User: The target is a bacterial UPF0033 domain-containing protein.

Target sequence: MLETADSEVDARGLRCPMPLLKAKRALNALAPGQALAVLATDSGSVRDFAVFCEQSGHELLFSDERDGVYRYLLRKV

Starting antibody Fv, numbered sequentially along each chain: VH: QVQLQQSGPRLVRPSQTLSLTCAISGDSVNSTNVMWSWIRQSPSRGLEWLGRTYYHRKLRNDYAVSVKSRITVNPDTSRNQFTLQLNSVTPEDTALYYCARSNWADVDFYIDYWGQGTLVTVSS VL: QSALTQPASVSGSPGQSITISCTGTSSNIGSDGFVSWYQQHPDKAPKVLLYDVSKRPSGVSSRFSGSKSGNTASLTISGLQAEDQADYHCSSDATRDAWVFGGGTKLTVL

Computed backbone of the complex, before any changes:
């Protein structure tokens, strides 16, 4: 079940690694347990967010793509 | 700690290629979490970002739309430097050229080191 | 025709506060782009003064502060000093792979 995000980053139109950089900035403003939604259009963002969540320990709750728009839901740990 | 030392010609004729080199000490051109840019400055245009090269899983380049058809920025890991090539120059390309490092490690993103600047005149 | 609009010049007396504006669009400053300010003394390379709107790097005086509202970012210099006389440049990393700068503002300390 998808959770409602506490904050959102619109990184559509940005090339890697800028979507990741914006997401990291937004996560620093969140408390543990809160969620961040991210929108991107660069397909390289799929691997960037997967690797980032694995390395940081933040949870990647949701990852999908539709019509060239990638959507992510991250929970700060 | 990090220093950027520029070199290259100061006079270039119209239609030729402007080539500049930025030598890096205190860091590596293939370091992750940094980007290497060329920025120019003129009285009429102010500061103008031209393009960058960086490693993020692979070698990447981004170029400003205004120069995208004429610009190449290349790293050289063996000499620890990066270069600017700007083709088909006109007098409007006369400017003070800077190389620069952008730090994007962690959550910070800004230019933290600048080269000394090279004034390039494009004239007959 | 810079993408970001700054006043061409501002002036102030020692001890005063001054503010330099930087107005862009919803596509850059308004879209939560990375906003930075750079100080440039004559014949010197610029140096970073503020990043991410209001953050100061180590070694930058707390007299420099920044804010953003809508499409306008602002740099405020309090307790103006003679050495603050310089050019000031704002920048924003726009959402379409366009890193843009303002035209620059010459600050004169009288």
């Amino acid at each position: 079940m998808l959770e409602t995000a506490d904050s959102e980053v619109d990184a559509r139109g940005l090339r890697c690694p800028m979507p990741l950089l914006k997401a990291k900035r937004a996560l620093n403003a969140l408390a543990p347990g809160q969620a961040l939604a991210v929108l991107a259009t660069d397909s390289g963002s799929v691997r960037d967010f997967a690797v980032f969540c694995e390395q940081s320990g933040h949870e990647l709750l949701f990852s999908d793509e539709r019509d060239g728009v990638y959507r992510y839901l991250l929970r700060k740990v | 700690q990090v220093q950027l030392q520029q070199s290259g010609p100061r006079l270039v004729r119209p239609s030729q290629t402007l080539s500049l080199t930025c030598a890096i000490s205190g860091d590596s051109v293939n370091s992750t979490n940094v980007m290497w840019s060329w920025i120019r400055q003129s009285p009429s245009r102010g500061l103008e970002w031209l393009g960058r090269t960086y490693y993020h899983r692979k070698l990447r380049n981004d170029y400003a739309v205004s120069v995208k058809s004429r610009i190449t920025v290349n790293p050289d890991t063996s000499r620890n430097q990066f270069t600017l090539q700007l083709n088909s120059v006109t007098p409007e390309d006369t400017a003070l050229y800077y190389c620069a490092r952008s730090n994007w490690a962690d959550v910070d993103f800004y230019i933290d080191y600048w080269g000394q600047g090279t004034l390039v005149t494009v004239s007959s | 025709q810079s993408a970001l609009t700054q006043p061409a010049s501002v002036s102030g007396s020692p001890g005063q506060s001054i503010t330099i504006s930087c107005t862009g669009t919803s596509s850059n400053i308004g879209s939560d782009g990375f906003v930075s300010w750079y100080q440039q003394h004559p014949d010197k390379a610029p140096k970073v003064l503020l990043y991410d709107v209001s953050k100061r790097p180590s070694g930058v005086s707390s007299r420099f502060s920044g804010s953003k509202s809508g499409n306008t970012a602002s740099l405020t210099i309090s307790g103006l000093q003679a050495e603050d006389q310089a050019d000031y440049h704002c920048s924003s990393d726009a959402t379409r792979d366009a890193w843009v700068f303002g035209g620059g503002t010459k600050l004169t300390v009288l």

Model: The structures and outcomes that follow are a model's predictions, plausible but never measured.

User: Is VH D106N something I'd regret ordering, binding-wise?

Model: Not really; predicted binding is about the same. In CDR-H3, Asp106 only grazes the target's Leu21, and Asn106 makes no lasting contact, so the charge seems to contribute little. The starting design remains the incumbent, the best so far.

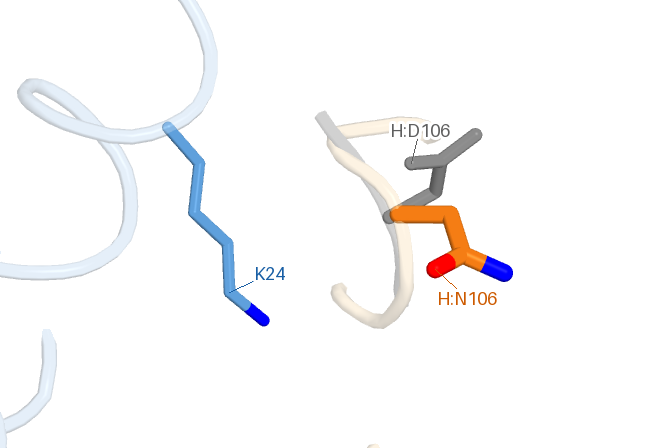
VH D106N near target Lys24, with the old side chain gray, the new one orange and the target blue. In every panel, a dashed line is a polar contact in that particular model; some don't hold up in repeat predictions, and the text doesn't count them.

User: Does VH H56N+W104I+D106Q retain, exceed or fall short of the incumbent's binding?

Model: It is predicted to fall far short. In the incumbent, CDR-H2 His56 rests against target Pro17 and hydrogen-bonds to Asp48, while CDR-H3 Trp104 covers target Pro17 and Leu21. VH Asp106 is peripheral. The mutant cannot be placed reliably on the target. Losing two rings around Pro17 is a plausible cause, but no single substitution can be blamed.

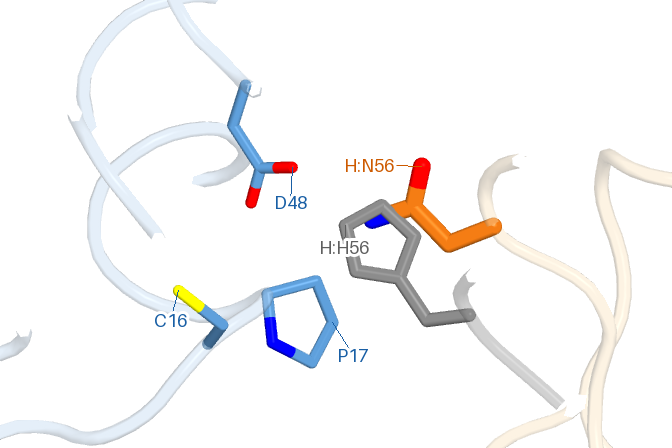
VH H56N with target Cys16, Pro17 and Asp48.

User: Is binding better after VH D106N + VL D32L+D93Q, or not?

Model: No, it is predicted to be worse, and the binding mode is uncertain. In the incumbent, CDR-L1 Asp32 forms a salt bridge with target Arg25 and backbone hydrogen bonds with Lys22 and Arg25. CDR-L3 Asp93 brushes target Met18. Since VH D106N alone is neutral, suspicion falls on the VL pair, which removes two negative charges beside a basic helix.

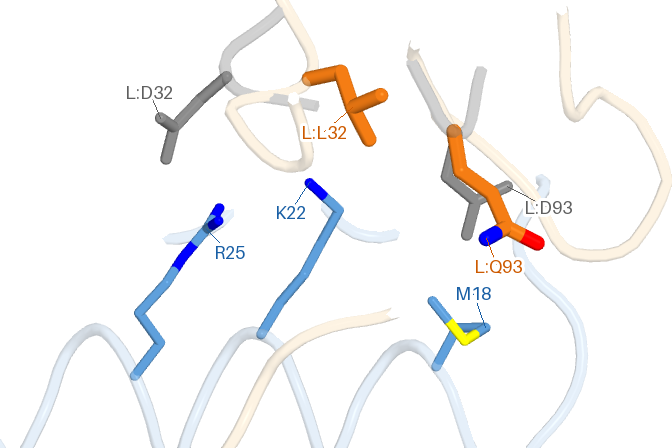
VL D32L+D93Q overlaid on the incumbent's pose, with target Met18, Lys22 and Arg25.

User: What is your verdict on VH N61W: a help, a hindrance or neither?

Model: Neither, by prediction. CDR-H2 Asn61 has a backbone hydrogen bond with target Arg15, whereas Trp61 hardly reaches that residue. The bond appears dispensable, and the large ring finds little to cover. The incumbent stays.

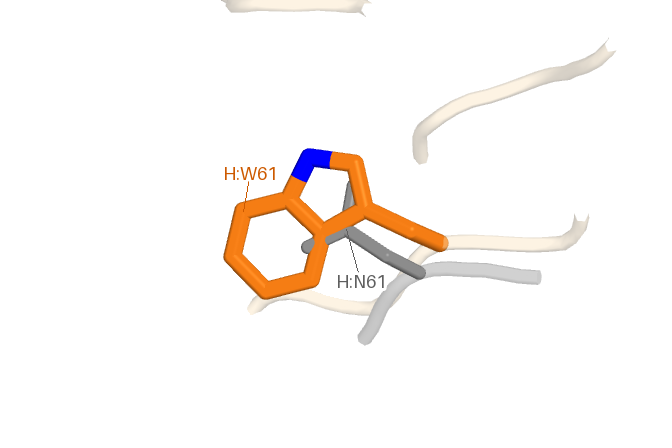
VH N61W, with no target residue close enough to draw.

User: Would I regret ordering VH V107N + VL F34V+D52Y?

Model: Probably; predicted binding gets far worse. All three original residues meet target Arg25. CDR-H3 Val107 lies against it and Lys24, CDR-L2 Asp52 pairs with its charge, and CDR-L1 Phe34 spans it along with Met18, Leu21 and Lys22. The mutant has no dependable placement, but likely gives up both nonpolar contact and charge pairing along this helix.

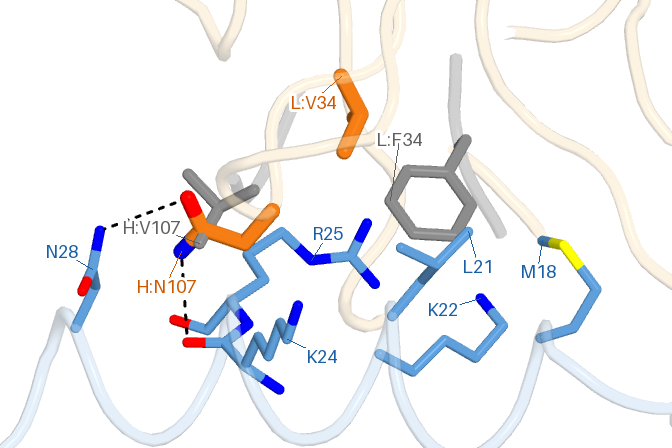
VH V107N + VL F34V with target Met18, Leu21, Lys22, Lys24, Arg25 and Asn28.

User: Does VH Y54R+R57P + VL F34Y match, beat or trail the incumbent?

Model: It trails far behind in predicted binding. In the incumbent's CDR-H2, Tyr54 hydrogen-bonds to the backbone of target Cys16 and leans on Pro17, while Arg57 forms a salt bridge with target Asp48. Proline could distort that loop, and VL Tyr34 adds a hydroxyl where phenylalanine fits against the helix. With no trustworthy model of the complex, these effects cannot be separated.

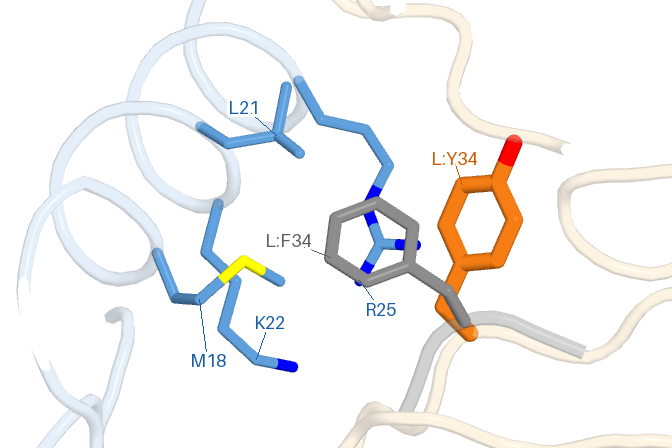
VL F34Y overlaid on the incumbent's pose, with target Met18, Leu21, Lys22 and Arg25.

User: Is binding better after VL D97N, or not?

Model: Yes, it is predicted to be far better. CDR-L3 Asp97 forms a salt bridge with target Arg15. Asn97 instead hydrogen-bonds to the backbone of target Gly13 and Arg15 and nestles against Leu14 and Arg15. An amide can donate hydrogen bonds to backbone carbonyls, which a carboxylate cannot, and that may explain its fit to this loop.

Elsewhere, VH His56 reaches target Cys16, VH Arg60 pairs with target Asp42, and VH Phe109 meets target Met18. This mutant becomes the incumbent.

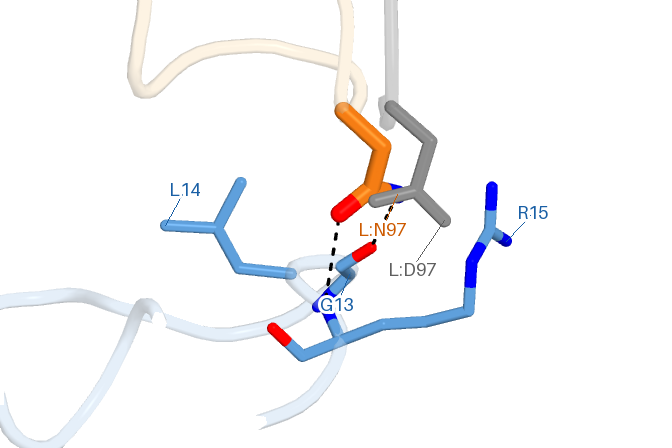
VL D97N with target Gly13, Leu14 and Arg15.

User: Is VH N33G+S102I+V107T a help, a hindrance or neither?

Model: A help, by prediction. Position 33 in CDR-H1 and position 102 in CDR-H3 have no persistent target contact before or after, and Thr107 lies against target Lys24 and Arg25 just as valine does.

VL Asp93 gains contact with target Met18 and a salt bridge to Lys22. Meanwhile, the links from VH His56 to target Cys16, VH Arg60 to Asp42 and VL Asn97 to Gly13 disappear. These contacts do not clearly explain the gain or single out a substitution. All three carry forward.

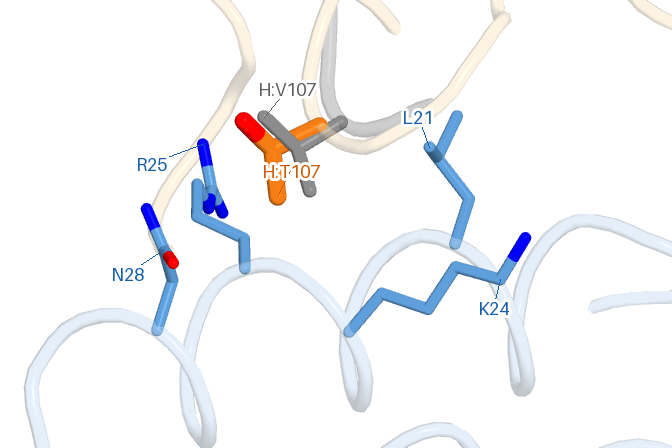
VH V107T with target Leu21, Lys24, Arg25 and Asn28.

User: Is VL F34A an order I'd regret?

Model: Probably; computed binding is far worse. The Phe34 ring lies across target Leu21, Lys22 and Arg25, whereas alanine only skims Arg25. VL Asp32 and Asp52 also lose their salt bridges to that arginine, and new contacts, including one from VL Asp93, do not compensate. The ring seems both to cover the helix and to hold Arg25 near its acidic partners.

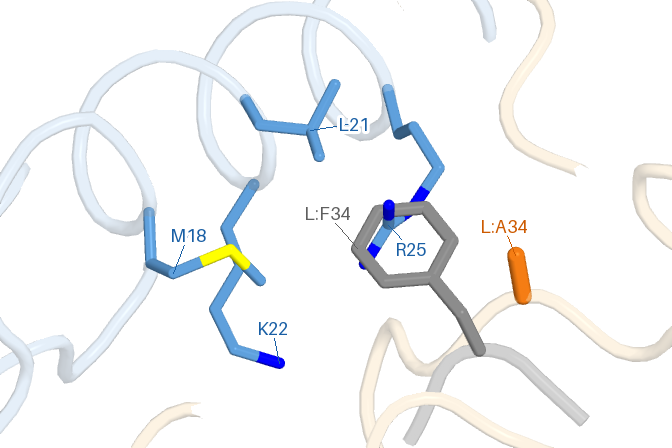
VL F34A with target Met18, Leu21, Lys22 and Arg25.

User: Does VH R57Y retain, exceed or fall short of the incumbent's binding?

Model: It falls far short in the predictions. Arg57 contacts target Arg47 and Val51 and forms a salt bridge with Asp48. Tyrosine keeps only the Val51 contact, and VH His56 sits less snugly against Asp48. The salt bridge apparently outweighs any repulsion between the two arginines.

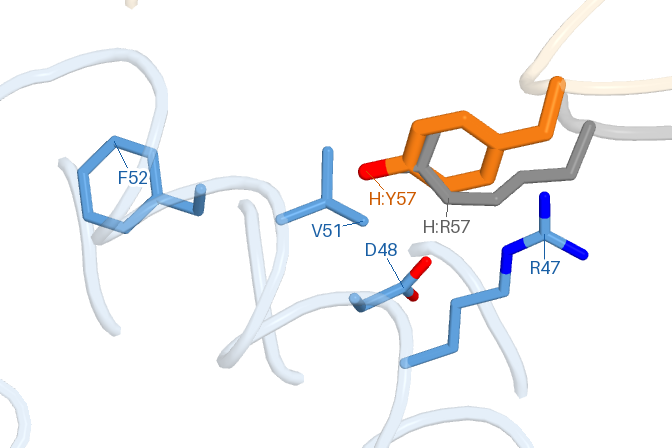
VH R57Y with target Arg47, Asp48, Val51 and Phe52.

User: Does binding improve with VH H56D?

Model: No, it is expected to worsen. His56 sits against target Pro17 and Asp48 and hydrogen-bonds to the latter, while Asp56 only brushes Cys16 and Pro17. Losing the ring and placing a negative charge near Asp48 probably both count against it.

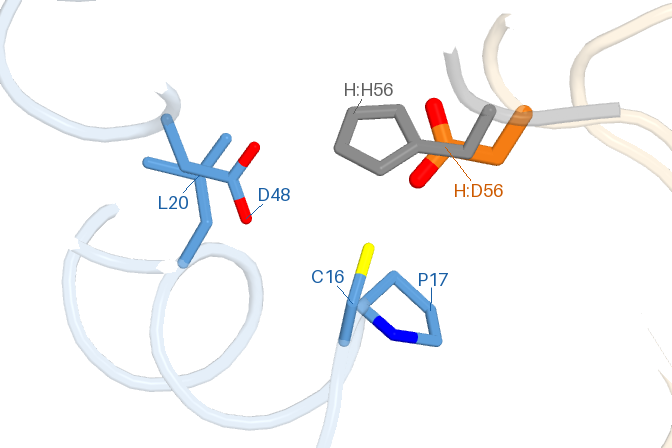
VH H56D with target Cys16, Pro17, Leu20 and Asp48.

User: What is your verdict on VH H56I+D106W + VL D32Y?

Model: A large predicted hindrance. Isoleucine cannot reproduce the hydrogen bond from VH His56 to target Asp48, nor tyrosine the salt bridge from VL Asp32 to target Arg25. VH Trp106 adds bulk where aspartate just skirts target Leu21 and Lys24. The mutant's placement is unresolved, so each substitution's share is unknown.

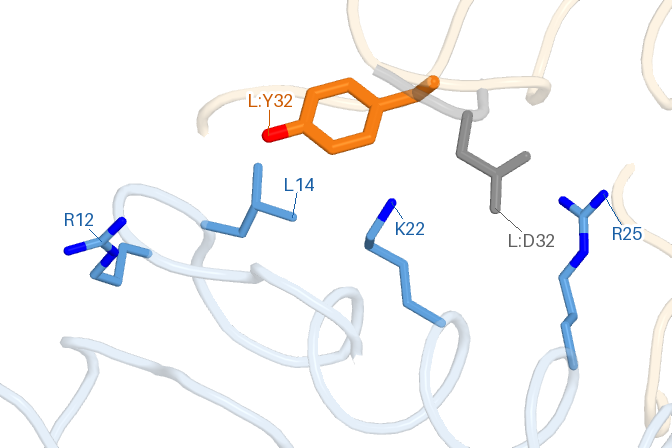
VL D32Y with target Arg12, Leu14, Lys22 and Arg25.

User: Would I regret ordering VL N97E?

Model: Probably; modelled binding is far worse. Asn97 rests against target Arg15 and hydrogen-bonds to its backbone, while Glu97 holds no stable contact. VL Ser31 also loses a backbone hydrogen bond with target Lys22. Glutamate is longer and lacks the amide donor, which likely makes it a poor match despite the nearby arginine.

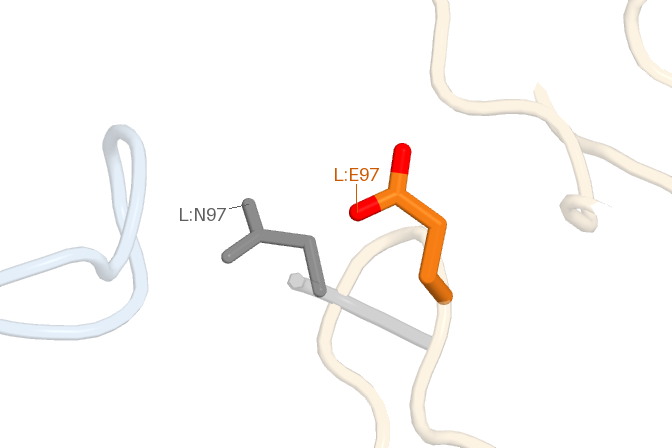
VL N97E, with the incumbent overlaid on the mutant's pose and no target residue close enough to draw.

User: Does VL A94T match, beat or trail the incumbent?

Model: It beats it in predicted binding. Alanine and threonine at this CDR-L3 position both make only glancing contact with target Leu14, so the effect may be indirect, perhaps through loop shape. Three links return: VH His56 to target Cys16, VH Arg60 to Asp42 and VL Asn97 to Gly13. VL Ser31 loses its bond to target Lys22, and VL Asp93 its contact with Met18. This mutant is the new incumbent.

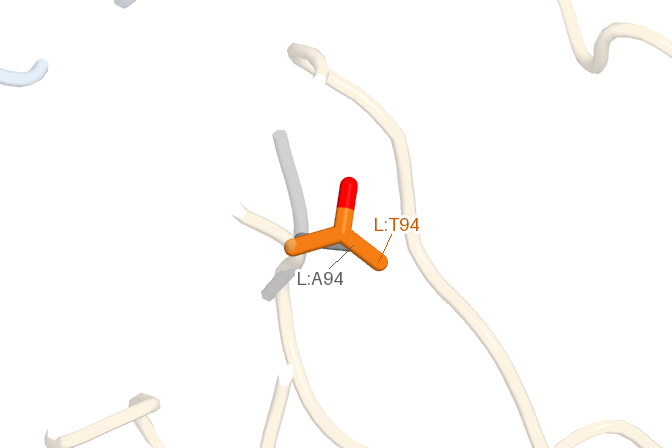
VL A94T, with no target residue near enough to show.

User: Is binding better after VH W104N, or not?

Model: No, it is predicted to be worse. Trp104 covers target Pro17 and Leu21, and asparagine scarcely reaches either. A small polar side chain seems a poor replacement for a broad ring on this hydrophobic patch.

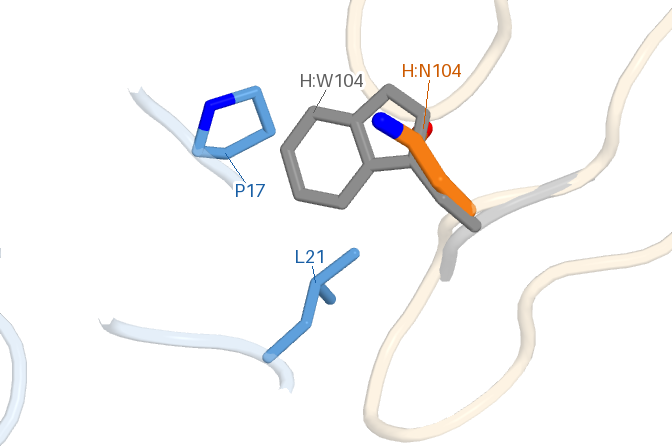
VH W104N with target Pro17 and Leu21.

User: Is VH R60N a help, a hindrance or neither?

Model: Neither, really; predicted binding is about level. CDR-H2 Arg60 forms a salt bridge with target Asp42, whereas Asn60 settles against target Arg15. Either the bridge is worth little or the new contact offsets its loss. The incumbent keeps Arg60.

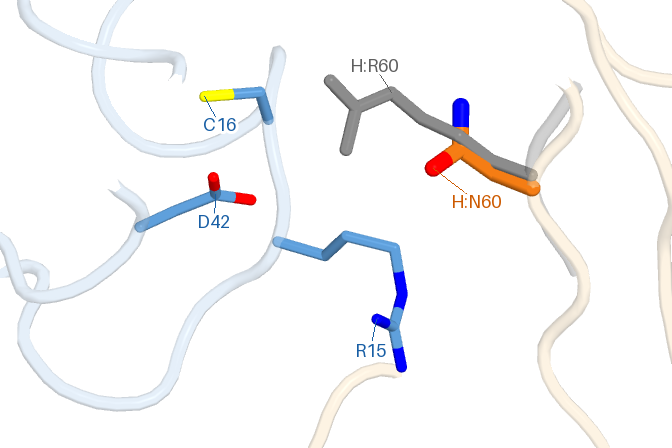
VH R60N with target Arg15, Cys16 and Asp42.

User: With VL Thr94 now in place, would I regret ordering VL N97E?

Model: Probably; predicted binding is again far worse. Asn97 hydrogen-bonds to the backbone of target Gly13 and Arg15 and contacts Leu14, while Glu97 merely grazes Arg15. VH His56 also loses target Cys16, and VH Arg60 loses Asp42. The same result in both backgrounds suggests that this loop prefers the short amide.

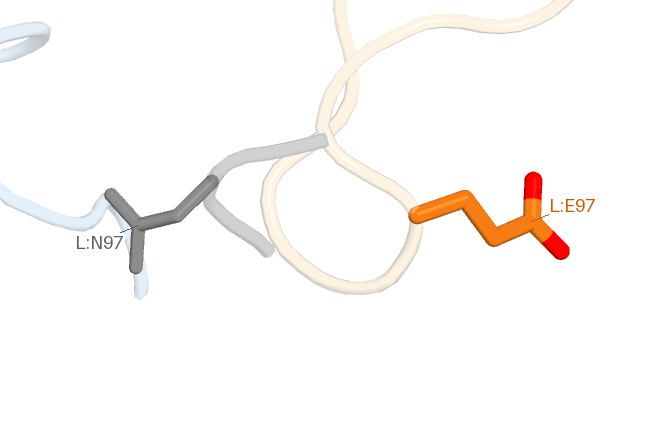
VL N97E, with the incumbent superimposed on the mutant's pose and no target residue near enough to show.

User: Which design is best overall, and what does this target want from a binder?

Model: The best carries VH N33G+S102I+V107T + VL A94T+D97N. It is predicted to bind far better than the starting design, with a confidently modelled interface.

Its sequence: VH: QVQLQQSGPRLVRPSQTLSLTCAISGDSVNSTGVMWSWIRQSPSRGLEWLGRTYYHRKLRNDYAVSVKSRITVNPDTSRNQFTLQLNSVTPEDTALYYCARINWADTDFYIDYWGQGTLVTVSS VL: QSALTQPASVSGSPGQSITISCTGTSSNIGSDGFVSWYQQHPDKAPKVLLYDVSKRPSGVSSRFSGSKSGNTASLTISGLQAEDQADYHCSSDTTRNAWVFGGGTKLTVL

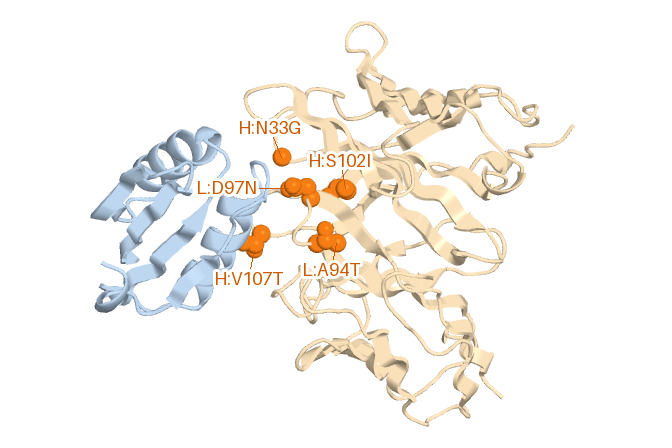
The whole final complex, with the target pale blue, the binder pale orange and side chains that differ from the start as orange spheres.

The predictions favor a neutral amide at VL 97, facing the backbone of the target's Gly13 to Arg15 loop. They favor large aromatic side chains on the neighboring surface, with VH Trp104 over target Pro17 and Leu21, and VL Phe34 along the helix from Met18 to Arg25. Target Asp48 is best served by a hydrogen bond from VH His56 and a positive charge from VH Arg57.

Acidic residues at VL 32, 52 and 93 appear to suit target Lys22 and Arg25, and VH Tyr54 to suit Cys16 and Pro17, though these positions change only in combined mutants. VL Thr94 and the grouped VH Gly33, Ile102 and Thr107 are also favored, possibly for indirect reasons. VH 60, 61 and 106 tolerate the single substitutions tried.

The predictions argue against an acid at VL 97 or VH 56, a small side chain at VL 34 or VH 104, and giving up the salt bridge from VH Arg57.